The target is a DUF1318 domain-containing protein from Enterobacterales. Its site is mostly helical, running from Arg61 to Arg90... 

Target sequence: MKAIYAGITAFFLLFSSASWALTLQDAKRQGLVGETLSGYLAPVNESAQAKEFADKINQARLEQYKKVAEQNGLRTEDVAKMAGKKLIDRAPSGEYVKGINGLWLKK

The starting design is a 74-residue minibinder: SILALVEGLKSDEDVMRMKDMLIEIMKRTGTSDPALEIIMQMRKLATTPEQKEYVEKVGRLVLDDILDVMVDNQ

In silico complex, binder last:
Amino acid sequence: MKAIYAGITAFFLLFSSASWALTLQDAKRQGLVGETLSGYLAPVNESAQAKEFADKINQARLEQYKKVAEQNGLRTEDVAKMAGKKLIDRAPSGEYVKGINGLWLKK
Amino acid sequence: SILALVEGLKSDEDVMRMKDMLIEIMKRTGTSDPALEIIMQMRKLATTPEQKEYVEKVGRLVLDDILDVMVDNQ
Repeated sequence: MKAIYAGITAFFLLFSSASWALTLQDAKRQGLVGETLSGYLAPVNESAQAKEFADKINQARLEQYKKVAEQNGLRTEDVAKMAGKKLIDRAPSGEYVKGINGLWLKK
Repeated sequence: SILALVEGLKSDEDVMRMKDMLIEIMKRTGTSDPALEIIMQMRKLATTPEQKEYVEKVGRLVLDDILDVMVDNQ
């Protein structure tokens, strides 16, 4: 990671899970949650665990999208969609993503 | 001056140089805030269609880089 974004990086590091907590990377690898075109995680199934995990991450994402949107004169929703496309494009093989048709696709 | 930056945007090469300069500012300060403020001021000062087009290209490239870093840290 470039030091260029140290402030952004430090902000993201504050959201890192403790050693015993489920990481976002693990949750996606396990198929608990998946990326969507909206820029927010969705539960792959309707379990309470998946919903609670997604809600926590999405709350943090909303704040990040709001800041970028405000600084660029954009709607938060539009920034989130831009990030969502990047997140889906980067999702590795084996992860679930939700496409434009609303259906889950395993990369 | 910010006006001088806008007046110096006359080619796609100038756009790329401006983008690189703004990325370097973000590196030095550890935040996107100063680079985004400069872009906002350039938008206010661009008067010709050519200047406005180039300023928007700079803004889009910087935004794309900010989002790349954000998603890379997810």

On the target, the site includes a stretch around Tyr65, Val68 and Gln71, a nonpolar patch at Met82, Ala83 and Leu87, and the positive side chains of Lys86 and Arg90. The binder meets it mainly with its third and fourth helices. Every structure and outcome here comes from computer prediction, with nothing measured at the bench. Each round makes substitutions in the current lead, the best design so far, and is compared with it.

## Round 1: positions 65 and 70

Q: In the binder's fourth helix, Asp65 grazes the target's Tyr5, while Met70 rests against its Phe12, Gln64 and Tyr65. What does D65M/M70Q do?

A: Computed binding goes down, and the starting design stays. Met65 finds no lasting contact, and Gln70 only brushes the target's Gln64, Tyr65 and Val68. A polar amide probably covers this surface less well than methionine does.

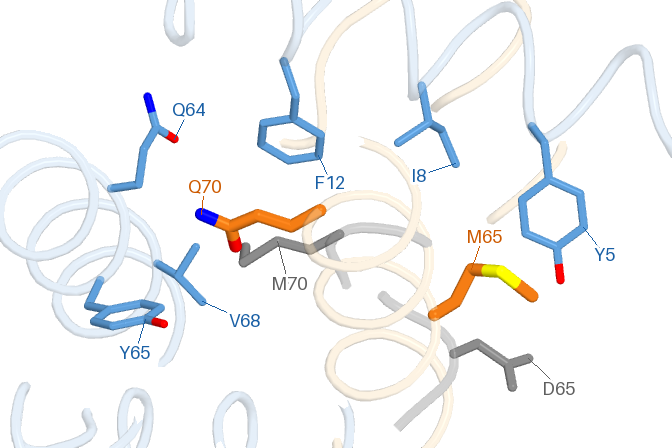
M70Q and D65M near the target's Tyr5, Phe12, Gln64 and Tyr65, with old side chains gray, new ones orange and target residues blue. Each close-up shows one of several predicted models, with close polar atoms joined by dashes; a bond that most other predictions lack is treated as absent in the text.

## Round 2: positions 63, 73 and 74

Q: The binder's Leu63 sits on the target's Met82, and Asn73 on its Phe12. The binder's last residue, Gln74, hydrogen-bonds to the target's Arg61 and touches Leu87. How does L63Y/N73W/Q74E fare?

A: Predicted affinity falls sharply, so the lead is unchanged. The variant cannot be placed reliably on the target. The bulky new rings may not fit, but no single substitution can be blamed.

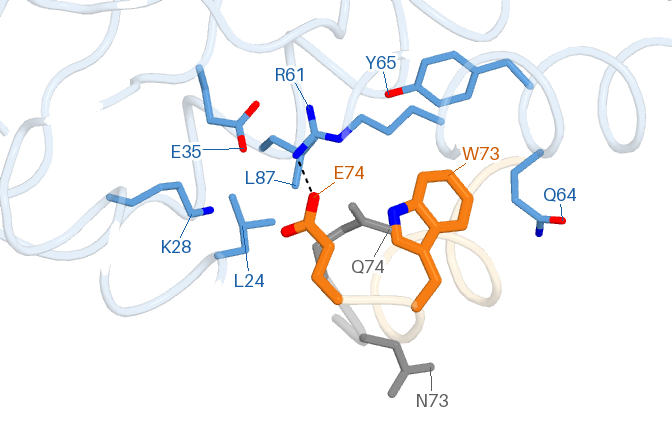
Q74E and N73W beside the target's Arg61, Gln64, Tyr65 and Leu87.

## Round 3: positions 30 and 33

Q: The binder's Gly30 lies in a loop, clear of the target, and Asp33 in the third helix hydrogen-bonds to the target's Gln71. What comes of G30Y/D33N?

A: The pair is predicted to be harmless, but with no gain it is not kept. Tyr30 makes no stable contact, and Asn33 preserves the hydrogen bond, which apparently needs no charge.

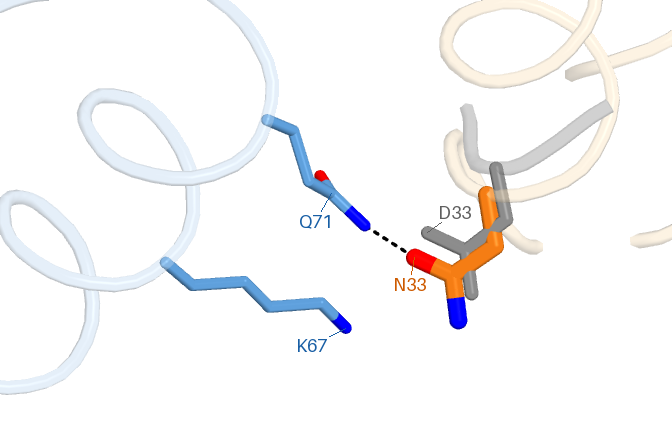
D33N with the target's Lys67 and Gln71.

## Round 4: positions 36 and 40

Q: Further along the binder's third helix, Leu36 leans on the target's Gln71, and Met40 has no regular partner. What about L36F/M40R?

A: Predicted affinity rises, and this becomes the current lead. Phe36 covers the target's Gln71 and Asn72, while Arg40 just reaches Gln71. The binder also shifts, giving its Asp33 a salt bridge to the target's Lys67. A flat ring may lie against these amide side chains better than leucine, though the two substitutions share the credit.

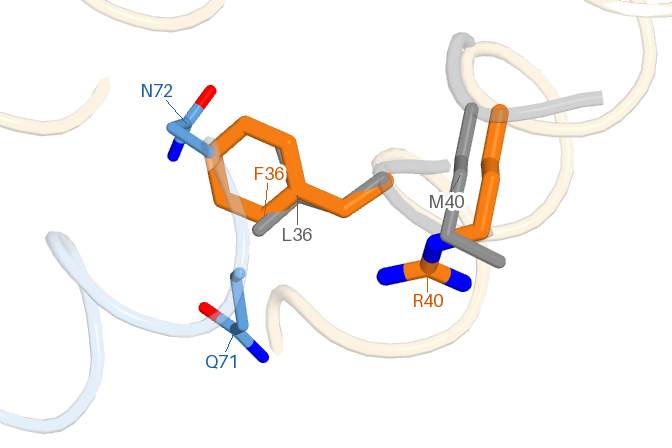
L36F and M40R next to the target's Gln71 and Asn72.

## Round 5: positions 64 and 67

Q: The binder's Asp64 forms a salt bridge with the target's Lys86, and Leu67 nestles against its Met82 and Lys86. What follows from D64R/L67D?

A: The predicted effect is strongly negative, and both are discarded. No trustworthy bound arrangement emerges. Arg64 would face a like charge, and Asp67 would put a charge on a greasy surface, so either could be responsible.

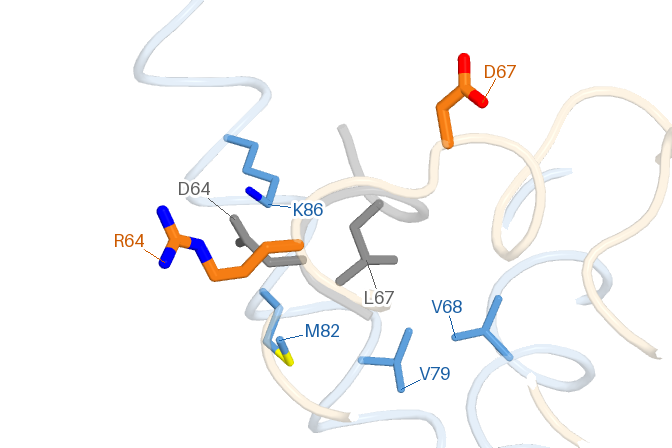
L67D and D64R, overlaid on the lead's pose, with the target's Val79, Met82 and Lys86.

## Round 6: positions 36, 63 and 68

Q: The binder's Phe36 covers the target's Gln71 and Asn72, Leu63 touches its Met82, and Asp68 pairs with its Lys86 and Arg90. How does F36L/L63V/D68E compare?

A: It is expected to be a weaker binder and is set aside. Glu68 keeps the salt bridges, and Val63 adds contacts with the target's Val68, Asn72 and Leu74. However, Leu36 loses Asn72, and the binder's Asp33 lets go of the target's Lys67. Those losses may outweigh the gains.

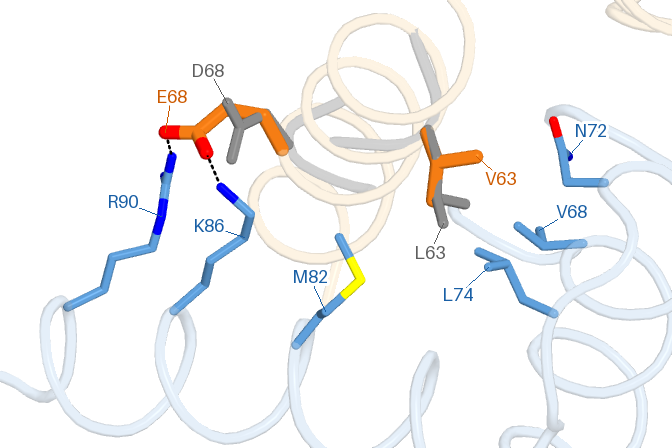
L63V and D68E, with the old binder overlaid on the new pose, near the target's Leu74, Met82, Lys86 and Arg90.

## Round 7: positions 33 and 74

Q: The binder's Asp33 bonds with the target's Lys67 and Gln71, while Gln74 hydrogen-bonds to its Arg61 and Gln64 and touches Leu87. What happens with D33L/Q74M?

A: Computed binding holds about level, and the lead stays. Leu33 rests on the target's Gln71, and Met74 lies along its Arg61, Tyr65 and Leu87. Nonpolar contact seems able to replace polar bonds at these edges, unless the two effects simply cancel.

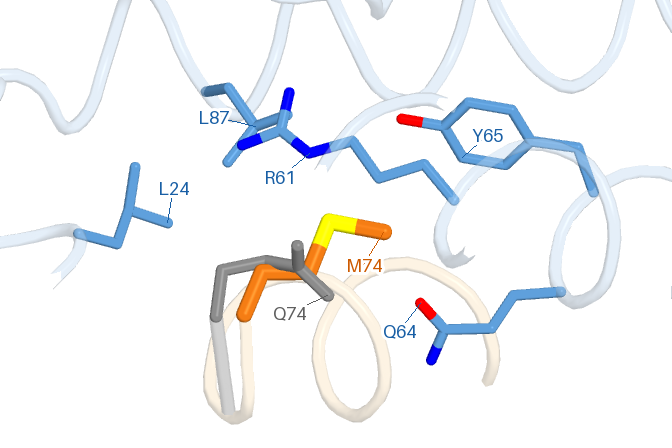
Q74M among the target's Arg61, Gln64, Tyr65 and Leu87.

## Round 8: positions 71 and 72

Q: The binder's Val71 tucks in among the target's Ala83, Lys86, Leu87 and Arg90, and Asp72 pairs with that same arginine. What is the effect of V71R/D72P?

A: The pair is predicted to be very harmful and is dropped. The binder no longer finds a convincing position. Arginine would crowd a snug spot ringed by positive charge, while proline removes the salt bridge and may distort the helix.

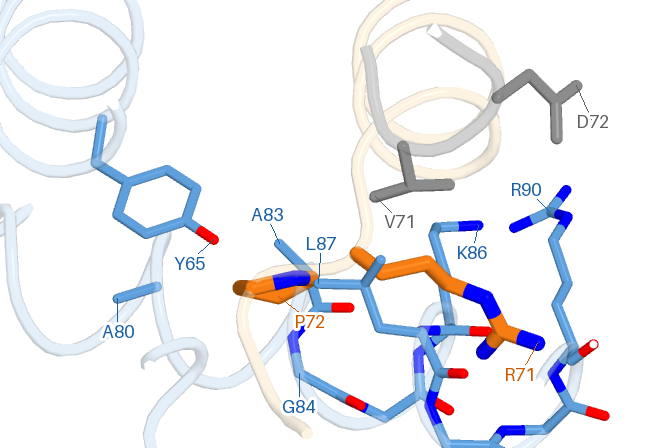
V71R and D72P, overlaid on the lead's pose, with the target's Ala83, Lys86, Leu87 and Arg90.

## Round 9: positions 36 and 64

Q: The binder's Phe36 lies across the target's Gln71 and Asn72, and Asp64 pairs with its Lys86. Where does F36L/D64W land?

A: Computed binding goes down steeply, leaving the lead in place. Leu36 reaches only the target's Gln71. Trp64 lies against its Met82 and Lys86 but cannot form a salt bridge, and the added surface probably fails to repay that loss.

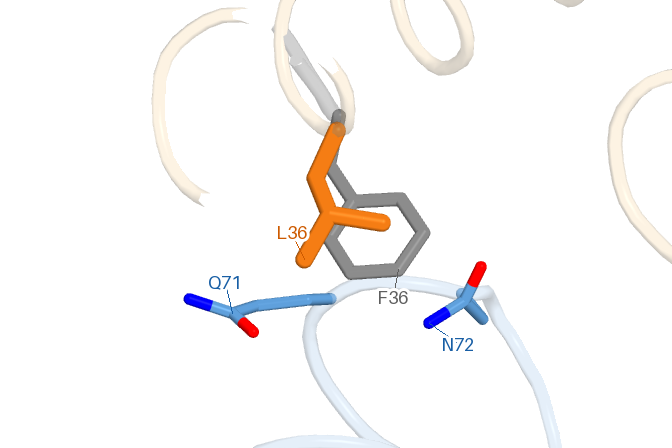
F36L beside the target's Gln71 and Asn72.

## Round 10: positions 36, 64 and 74

Q: The binder's Phe36 and Asp64 have the same partners as before, and Gln74 meets the target's Arg61, Gln64 and Leu87. What does F36L/D64E/Q74E give?

A: Predicted affinity falls, though less than in round 9, and nothing is kept. Leu36 again misses the target's Asn72. Glu64 retains the bridge to its Lys86, which may explain the milder drop. Glu74 pairs with the target's Arg61 and touches Leu24, but comes close to its like-charged Glu35.

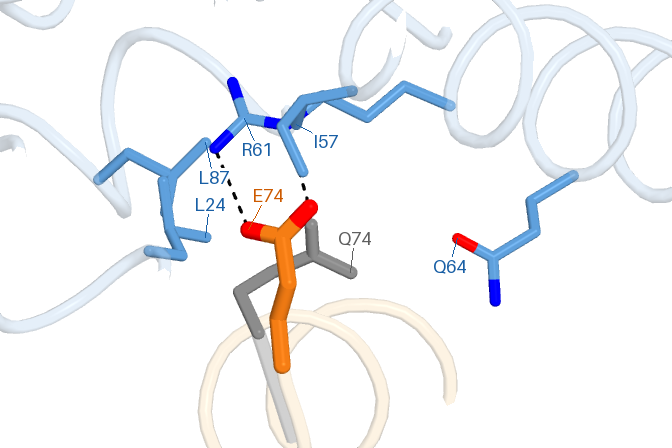
Q74E with the target's Leu24, Arg61, Gln64 and Leu87.

## Round 11: positions 71 and 72

Q: The binder's Val71 sits between the target's Ala83, Lys86, Leu87 and Arg90, with Asp72 bridging to Arg90. What results from V71D/D72E?

A: This is expected to be a far weaker binder, and the lead stands. No dependable complex is predicted. Since D72E is a mild change, Asp71 is the likelier cause. Together with round 8, this suggests the pocket wants a nonpolar residue despite the charges around it.

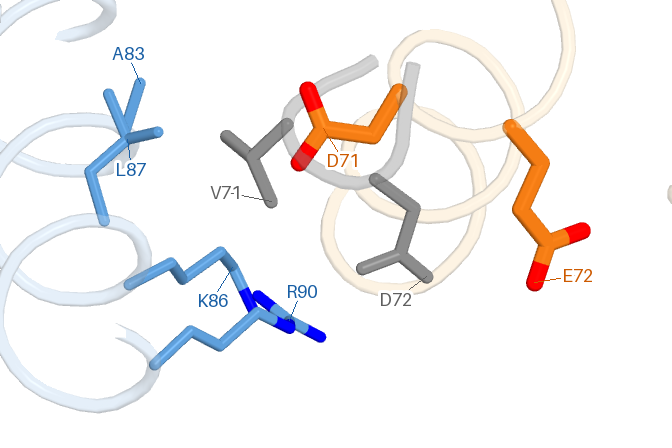
V71D and D72E, overlaid on the lead's pose, with the target's Ala83, Lys86, Leu87 and Arg90.

## Round 12: positions 33 and 70

Q: The binder's Asp33 engages the target's Lys67 and Gln71, and Met70 rests on its Gln64 and Tyr65. How does D33E/M70A turn out?

A: Predicted affinity falls a long way, so neither carries forward. Glu33 keeps only the bond to the target's Gln71, and Ala70 loses touch altogether. The binder shifts, and its Val71 slips off the target's Ala83. Position 33 tolerated earlier changes, so the missing methionine is the stronger suspect.

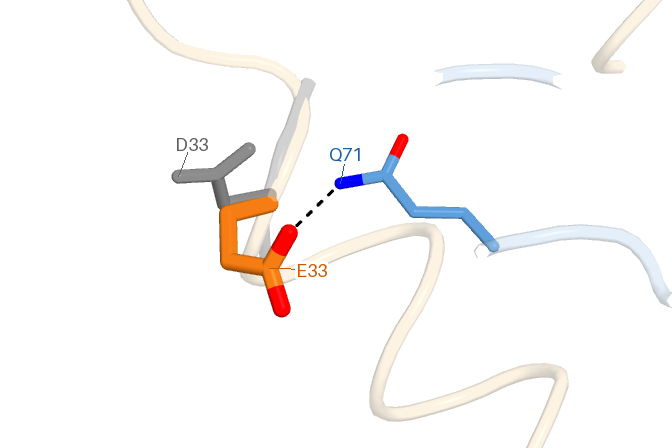
D33E, with the old binder overlaid on the new pose, beside the target's Gln71.

## Round 13: positions 36, 63 and 71

Q: The binder's Phe36 meets the target's Gln71 and Asn72, Leu63 meets its Met82, and Val71 fills the pocket by its Ala83 and Leu87. What about F36Y/L63W/V71R?

A: The set is predicted to be severely harmful and is rejected. Its placement on the target is uncertain. Both Arg71 and a large ring at binder position 63 have appeared in similar collapses, so little can be learned about Tyr36.

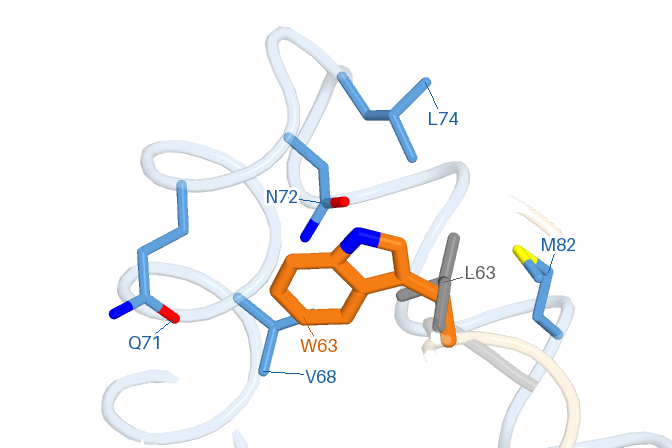
L63W, overlaid on the lead's pose, near the target's Val68, Asn72, Leu74 and Met82.

## Round 14: positions 34 and 65

Q: Neither Pro34 in the binder's third helix nor Asp65 in its fourth is in regular contact with the target. What does P34E/D65R do?

A: Computed binding goes up, making this the current lead. Neither new side chain settles on the target, so contacts do not explain the gain. An effect on the binder's own helices is possible.

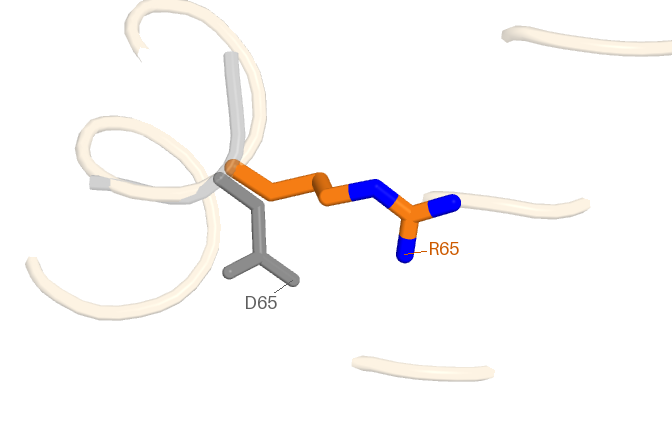
D65R, with no target residue near enough to show.

## Round 15: positions 66, 67 and 68

Q: The binder's Ile66 skims the target's Val68, Leu67 sits on its Met82 and Lys86, and Asp68 forms salt bridges with its Lys86 and Arg90. How does I66D/L67V/D68N fare?

A: The predicted effect is negative, and the lead is retained. Asp66 only grazes the target, while Val67 keeps leucine's partners and adds the target's Ala83. Asn68 trades the salt bridges for hydrogen bonds, a plausible cost beside such positive residues.

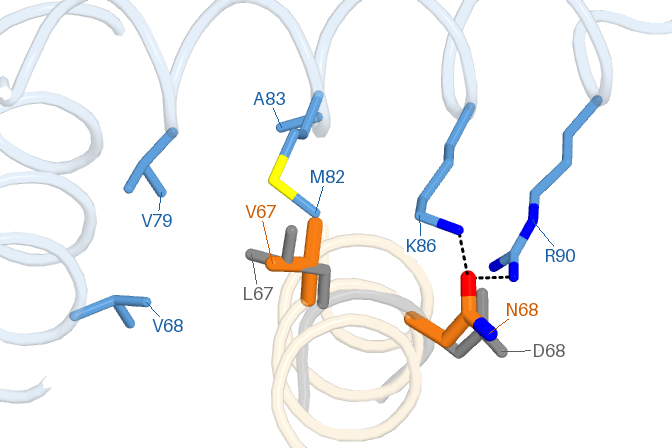
L67V and D68N with the target's Met82, Ala83, Lys86 and Arg90.

## Round 16: positions 18, 26 and 39

Q: Met18 and Met26 in the binder's second helix, and Ile39 in its third, have no lasting target contacts. What comes of M18A/M26V/I39V?

A: The trio is predicted to be helpful and enters the current lead. The smaller side chains also stay off the target. Elsewhere, the binder's Phe36 gains the target's Val68, while hydrogen bonds to the target's Gln64 and Arg90 disappear. Repacking within the binder may seat the ring better, though that is only an inference.

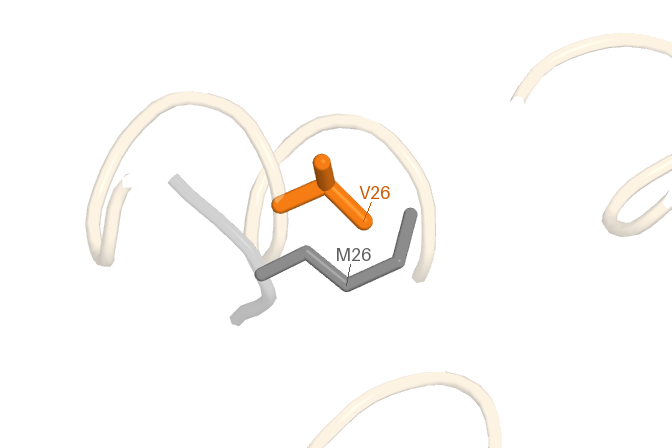
M26V, with no target residue close enough to draw.

## Round 17: positions 18, 36 and 65

Q: The binder's Phe36 now spans the target's Val68, Gln71 and Asn72, while Ala18 and Arg65 lack steady contacts. What happens when A18M/F36L/R65D restores the original residues?

A: Computed binding goes down heavily, and the lead keeps its residues. Leu36 touches only the target's Gln71, while Met18 and Asp65 remain unengaged. Every variant reverting to Leu36 has lost ground, which points to the ring, although F36L is never tested alone.

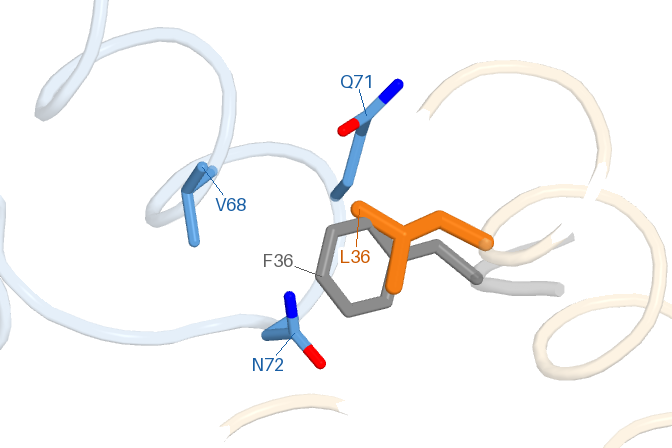
F36L with the target's Val68, Gln71 and Asn72.

## Round 18: positions 37, 66 and 69

Q: In the current lead, the binder's Glu37, Ile66 and Val69 have no consistent target partners. What is the effect of E37A/I66V/V69A?

A: The variant is expected to be a stronger binder and takes over as lead. None of the new side chains holds a target contact, but the binder's Arg40 gains a hydrogen bond to the backbone of the target's Gln71. Trimming nearby residues may let the helices settle more favorably.

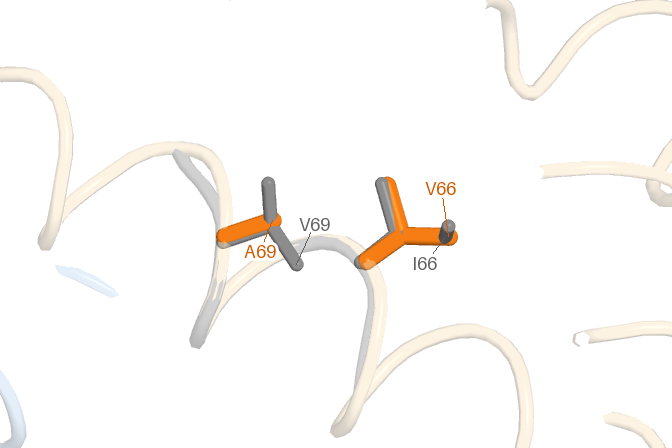
V69A and I66V, with no target residue within drawing range.

## What this target wants

The best design overall comes from round 18 and carries the substitutions from rounds 4, 14, 16 and 18. Its predicted affinity is far above the starting design's, and its interface is modelled with confidence.

Final sequence: SILALVEGLKSDEDVMRAKDMLIEIVKRTGTSDEAFAIVRQMRKLATTPEQKEYVEKVGRLVLDRVLDAMVDNQ

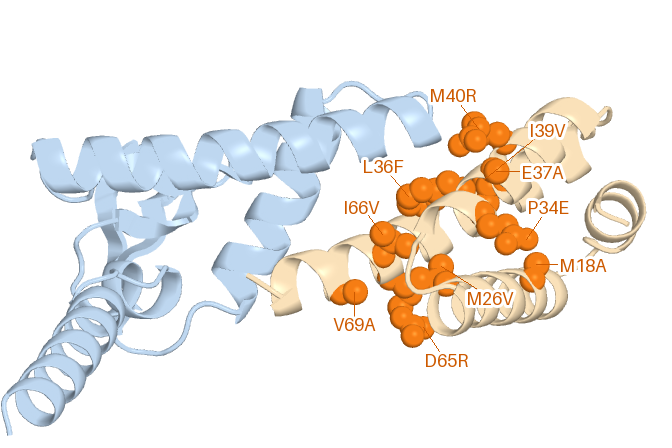
The final complex, with the target pale blue, the binder pale orange and side chains changed from the start as orange spheres.

The predictions favor a nonpolar stripe along the binder's fourth helix. Leu63 and Leu67 cover the target's Met82, Met70 lies against its Gln64 and Tyr65, and compact Val71 fits by its Ala83 and Leu87. Beside that stripe, they favor acidic residues at binder positions 64, 68 and 72, facing the target's Lys86 and Arg90.

On the binder's third helix, the preferred combination is Phe36 across the target's Val68, Gln71 and Asn72, with Arg40 reaching the backbone of Gln71. Binder positions 33 and 74 appear more forgiving, and several smaller side chains away from the interface accompany predicted gains.

Since the substitutions come in groups, each preference is an inference. The predictions argue against charge at binder positions 67 and 71, large rings at 63, a short or polar residue at 70, leucine at 36, and removing the acids that face the target's Lys86 and Arg90.